Researcher: The target is the transcriptional regulatory protein TdiR from Hyphomicrobiales.

Target sequence: MGDLRRTIAVVDDDASIRRSVGRLVNAYGFANIEYASAEAFLVRDPAVAIDCLVLDIDLGGISGIELQHRLKEAGVNLPVIFITALEDNRLRTEAEREGCIAYLRKPFAGSVLIAAIKKALGL

Starting minibinder: MSEESEEERYQEEAQEAYRFLKKNKKKMSPGQRRKLNELEAAFLNADDLSAVAEAFKLFAAEVRQ

Every structure here, and every gain, loss or tie in binding, is computed rather than measured.

Does Y18W/F43V improve the binder's fit to the target?

Modeller: No, predicted binding worsens. Binder Y18, in helix 1, lies against target A85, K106 and P107, while binder F43, in helix 2, covers target P107, F108 and A109. The variant enlarges one aromatic side chain and removes the other. It cannot be placed reliably on the target, and either mutation could be responsible.

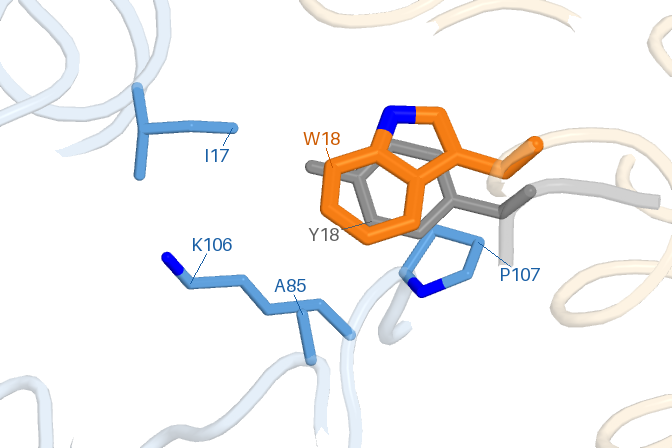
Y18W near target I17, A85, K106 and P107, with the old side chain gray, the new one orange and target residues blue. The close-ups each come from a single predicted structure, whose polar contacts are dashed; a bond that most other predictions lack is treated as absent in the text.

Researcher: Does Q11V/A14V enhance binding?

Modeller: No, it reduces predicted binding. In helix 1, binder Q11 hydrogen-bonds to the backbone of target P107, which binder A14 only grazes. Valine's side chain cannot form that bond, and it is bulkier than alanine's. Either change might matter, but the variant's position is too uncertain to tell.

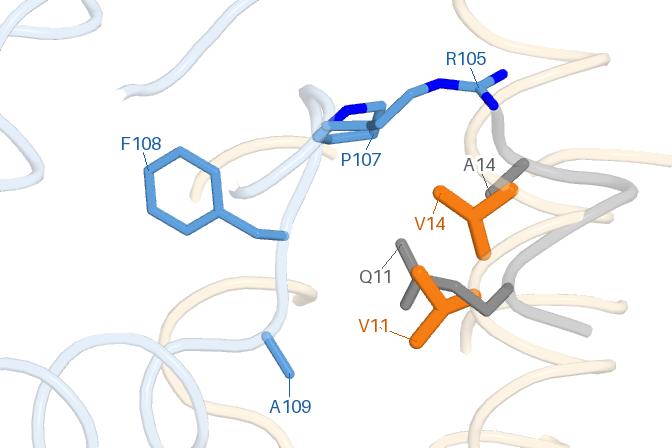
Q11V/A14V beside target R105, P107, F108 and A109.

Researcher: True or false: N37S would outperform the parent sequence.

Modeller: False, the two are predicted to roughly tie. Binder N37, in helix 2, touches target S16 and hydrogen-bonds to it. Serine keeps the bond with less packing, so a smaller polar group seems sufficient. Elsewhere, hydrogen bonds from binder Q11 to the target P107 backbone and from binder Q15 to target R105 disappear. The parent sequence stays.

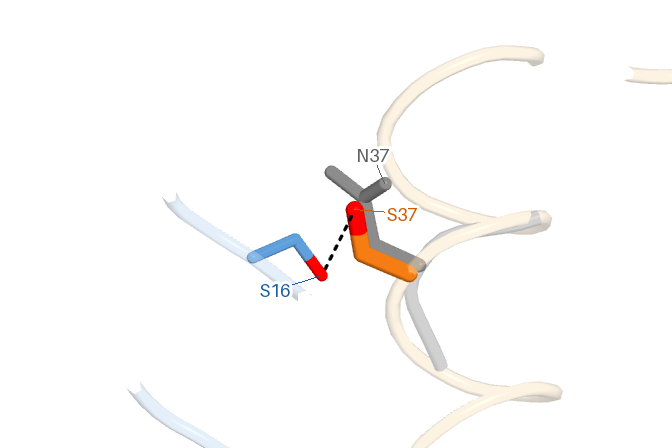
N37S next to target S16.

Researcher: With F43L/L49G, would the binder hold the target more firmly?

Modeller: No, less firmly in the prediction. Binder F43 and L49, the latter in helix 3, both rest against target A109. Losing the ring and the leucine side chain together probably thins the nonpolar cover over that loop, though no dependable bound structure emerges to confirm it.

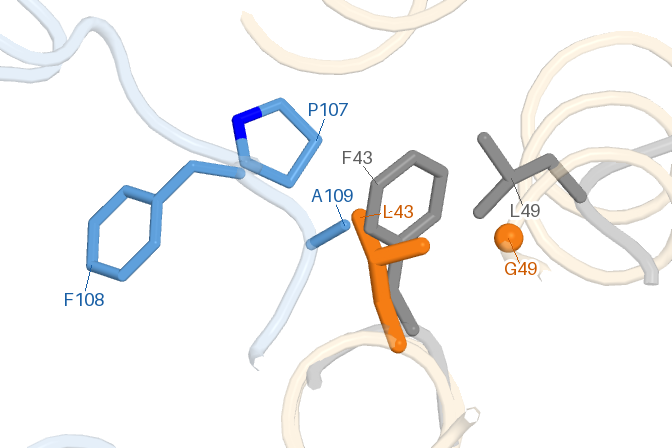
F43L/L49G by target P107, F108 and A109.

Researcher: Is F56V beneficial, detrimental or neutral?

Modeller: Neutral, as modelled. Binder F56 reaches target P107 from helix 3, and valine makes no lasting target contact. Binder F43 gains contact with target K106 and a backbone hydrogen bond with target G110. Against that, binder Q15 loses its bond to the target R105 backbone, and binder E16 nears the like-charged target E87. These shifts may offset one another. The starting design remains the parent sequence.

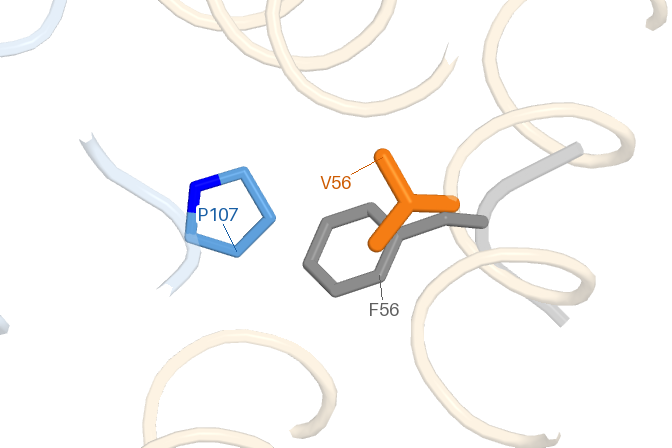
F56V near target P107.

Researcher: Does A14V/F43W improve complementarity?

Modeller: No, computed binding worsens. Both mutations add bulk where the binder meets target P107, with tryptophan replacing a ring that already spans target P107 to A109. Crowding is plausible, but the arrangement is unresolved and neither mutation can be singled out.

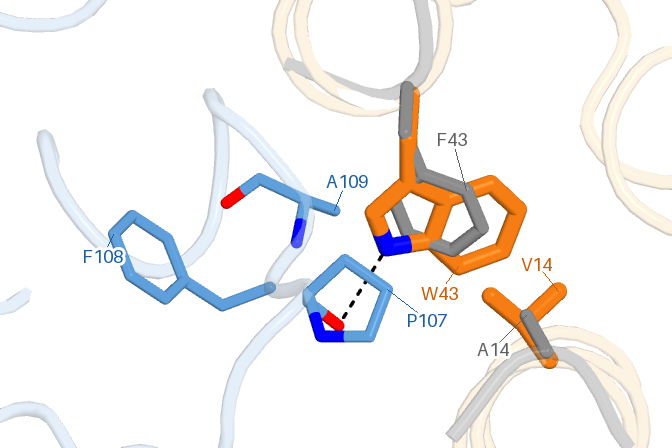
A14V/F43W beside target P107, F108 and A109.

Researcher: Does F43V/L44G strengthen binding?

Modeller: No, it sharply reduces predicted binding. Binder L44 nestles against target S20 and F108, and its backbone hydrogen-bonds with that of target G110. The pair strips nonpolar surface from adjacent positions, and glycine may also loosen helix 2. The variant has no trustworthy placement.

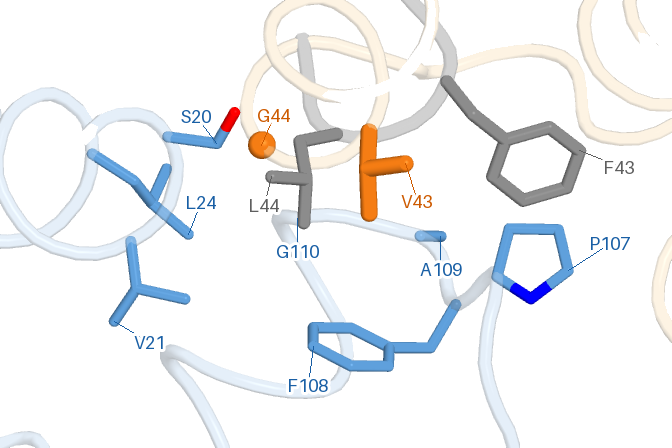
F43V/L44G with target S20, V21, L24 and P107 through G110.

Researcher: True or false: A14Y would beat the parent sequence.

Modeller: False, it is expected to underperform. The binder's alanine only brushes target P107, and with tyrosine the binding arrangement becomes uncertain. That light contact may mark a tight gap with little room for a ring.

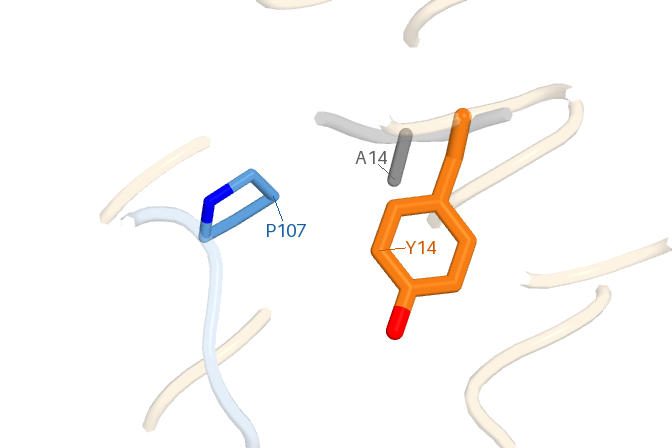
A14Y next to target P107.

Researcher: Would Y18W alone give a firmer hold?

Modeller: No, a weaker one is predicted. This mutation therefore hurts even with binder F43 intact. Tyrosine's single ring presumably suits the surface of target A85, K106 and P107 better than the broader indole, although there is no reliable structure of the variant to show why.

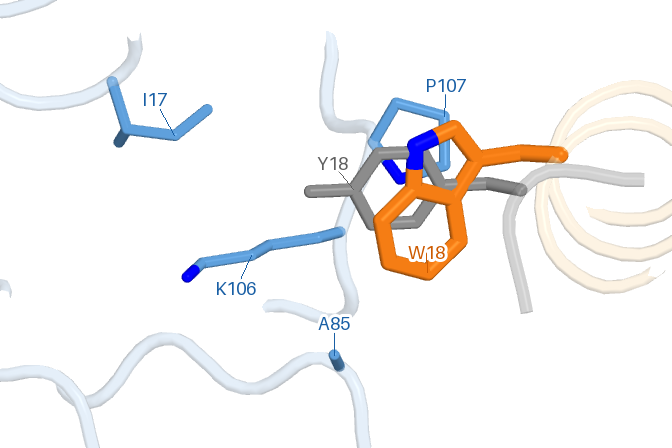
Y18W among target I17, A85, K106 and P107.

Researcher: Which label fits Y18I/F43V: beneficial, detrimental or neutral?

Modeller: Strongly detrimental, by prediction, with no clear bound arrangement. Both rings flanking target P107 become branched aliphatic side chains. Aromatic faces pack well against proline, so greasiness alone may not substitute. The drop exceeds that of Y18W/F43V, suggesting that isoleucine suits binder position 18 less than tryptophan in this pairing.

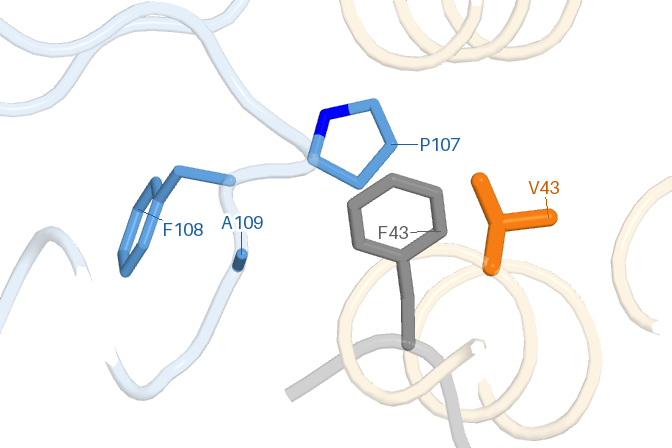
F43V by target P107, F108 and A109, with the variant overlaid on the parent sequence's pose.

Researcher: Does Q11H/Y18Q make a better-matched interface?

Modeller: No, modelled binding worsens greatly. Histidine may not reproduce binder Q11's bond to the target P107 backbone, and glutamine lacks the flat face that binder Y18 offers target A85, K106 and P107. Their shares of the loss are unknown, and the variant cannot be positioned with confidence.

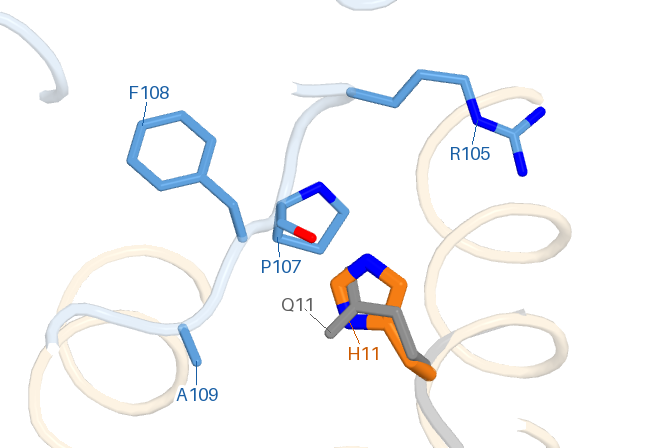
Q11H near target R105, P107, F108 and A109, with the variant superimposed on the parent sequence's pose.

Researcher: Does A41S/F43K enhance binding?

Modeller: No, predicted binding falls steeply. Binder A41, in helix 2, just skims target S20, and serine makes that spot more polar. Lysine brings a charge to the position facing nonpolar target P107, F108 and A109. That could be costly, but the mutations come together and yield no credible placement.

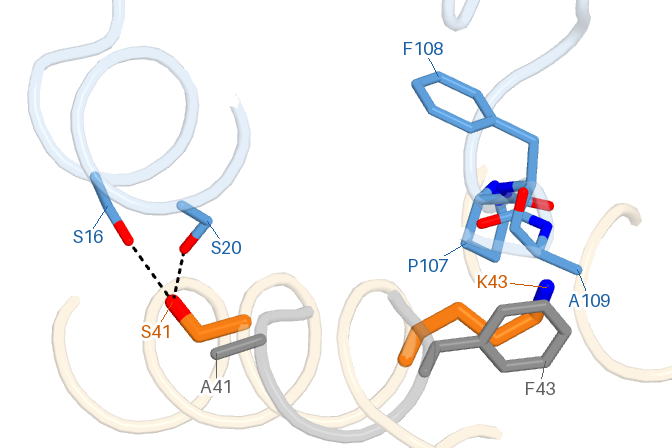
A41S/F43K with target S16, S20, P107, F108 and A109.

Researcher: True or false: A14R would outperform the parent sequence.

Modeller: False, it falls behind in the prediction. Arginine replaces the slight touch on target P107 with a long, charged side chain, and the complex becomes uncertain. Since tyrosine and both A14V pairs also lose, limited space is a simpler explanation than charge.

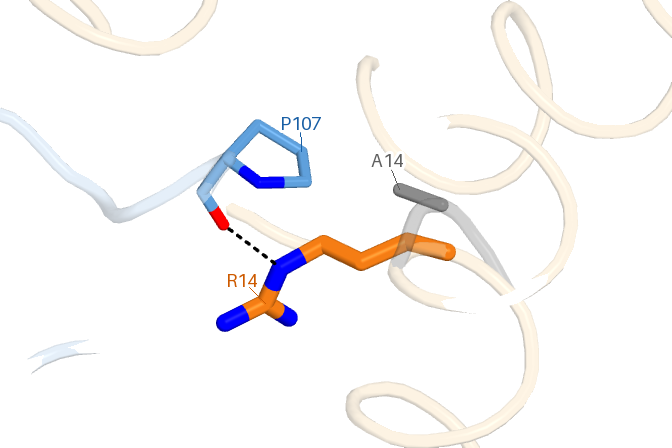
A14R beside target P107.

Researcher: Would Q15L tighten the binder's grip?

Modeller: No, the computed grip is far weaker. Binder Q15, in helix 1, lies against target R105 and P107 and hydrogen-bonds to both the backbone and side chain of R105. Leucine keeps similar bulk but has no amide. Unsatisfied polar groups are a likely cost, though the new contacts are unresolved.

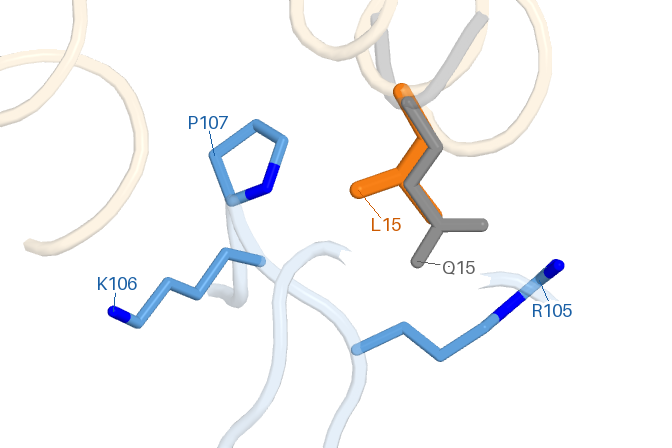
Q15L by target R105, K106 and P107, with the variant laid over the parent sequence's pose.

Researcher: How would you label L44N?

Modeller: Neutral, in the prediction. Asparagine keeps the contact with target F108 and the backbone bond with target G110, and trades packing against target S20 for a hydrogen bond. This partly polar site apparently accepts either chemistry. Binder Q11 shifts its bond from the backbone of target P107 to that of A109, binder Q15 picks up the P107 backbone, and binder K22 loses its salt bridge with target D14. The parent sequence is unchanged.

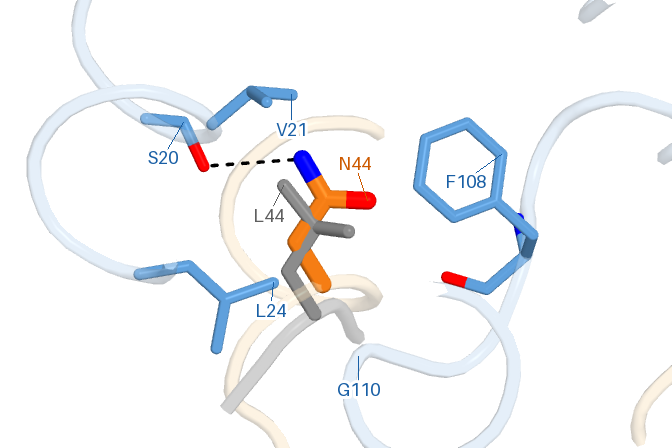
L44N among target S20, V21, L24, F108 and G110.

Researcher: Does Q15V improve the fit?

Modeller: No, predicted binding worsens, though less than with leucine. Valine also cannot make glutamine's hydrogen bonds to target R105, which points to the amide's importance. With neither variant reliably placed, the contacts do not explain their difference.

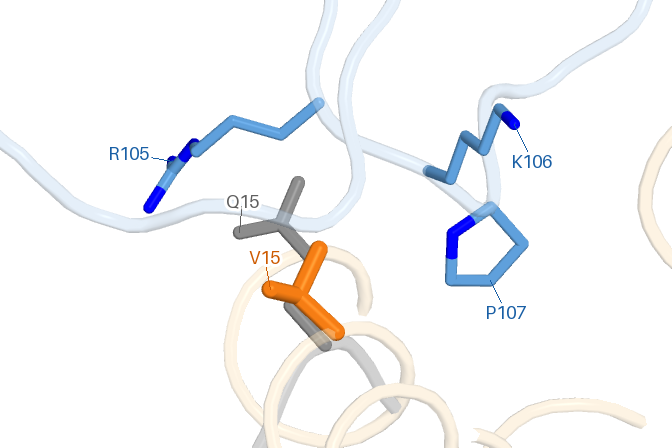
Q15V near target R105, K106 and P107.

Researcher: Does A41I enhance binding?

Modeller: Yes, it greatly enhances predicted binding. Where alanine scarcely reaches target S20, isoleucine sits against S16, I17 and S20, apparently filling spare room along that target helix. Binder L44 gains contact with target L24, and binder Q15 takes over from Q11 in bonding to the target P107 backbone. Target D14 loses its salt bridge with binder K22, but also its like-charge proximity to binder E40. This variant becomes the parent sequence.

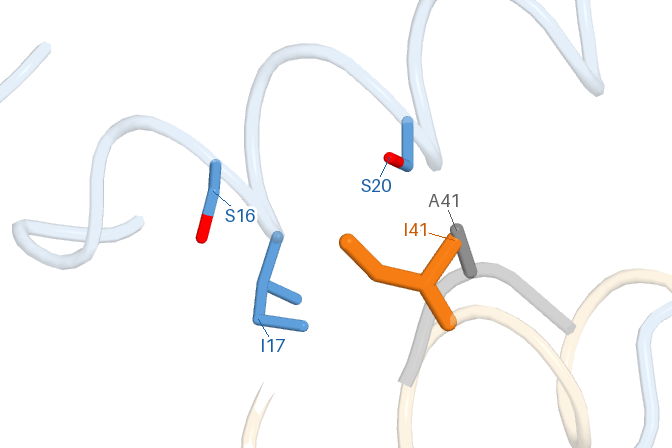
A41I beside target S16, I17 and S20.

Researcher: True or false: adding R19A/S50G would outperform that parent sequence.

Modeller: True, it is predicted to do better. Binder R19, in helix 1, forms a salt bridge with target E87 but also sits near positively charged target R105. Alanine still touches E87 and removes both the attraction and the repulsion, perhaps a worthwhile trade. Binder position 50, in helix 3, makes no persistent target contact as serine or glycine. Neither mutation appears alone, so the credit stays with the pair, and both are kept.

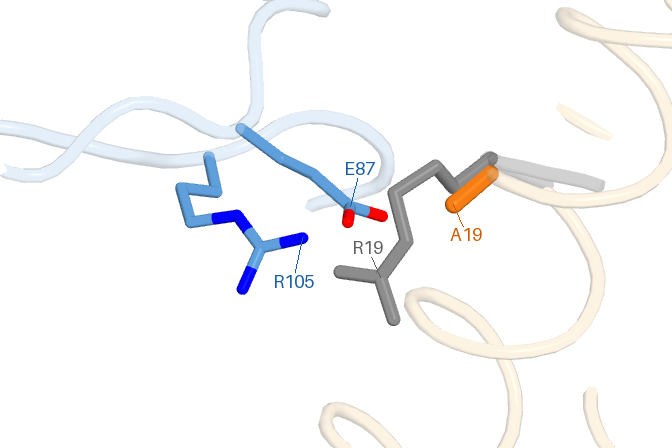
R19A with target E87 and R105.

Researcher: Which design is best overall?

Modeller: R19A/A41I/S50G, with a confidently modelled interface and far better predicted binding than the start.

Its sequence: MSEESEEERYQEEAQEAYAFLKKNKKKMSPGQRRKLNELEIAFLNADDLGAVAEAFKLFAAEVRQ

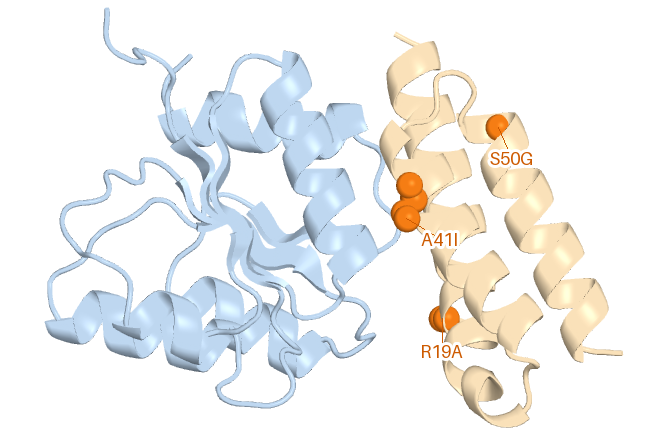
The final complex, with the target pale blue, the binder pale orange and side chains that differ from the start as orange spheres.

Researcher: What does this target want from a binder?

Modeller: The predictions favor close packing around the target's P107 to A109 loop and along its S16 to L24 helix, supported by hydrogen bonds. On the binder, they favor tyrosine at 18, glutamine at 15 for the backbone of target R105 and P107, a small alanine at 14, and a larger nonpolar isoleucine at 41. F43 and Q11 look worth keeping, as does L49, although each is changed only alongside another mutation.

Binder position 44 accepts leucine or asparagine, 37 accepts asparagine or serine, and 56 tolerates valine, all in the starting background. Alanine at 19 with glycine at 50 is favored despite the lost salt bridge. The predictions argue against bulk at 14, leucine or valine at 15, tryptophan at 18, and combinations that replace the rings flanking target P107.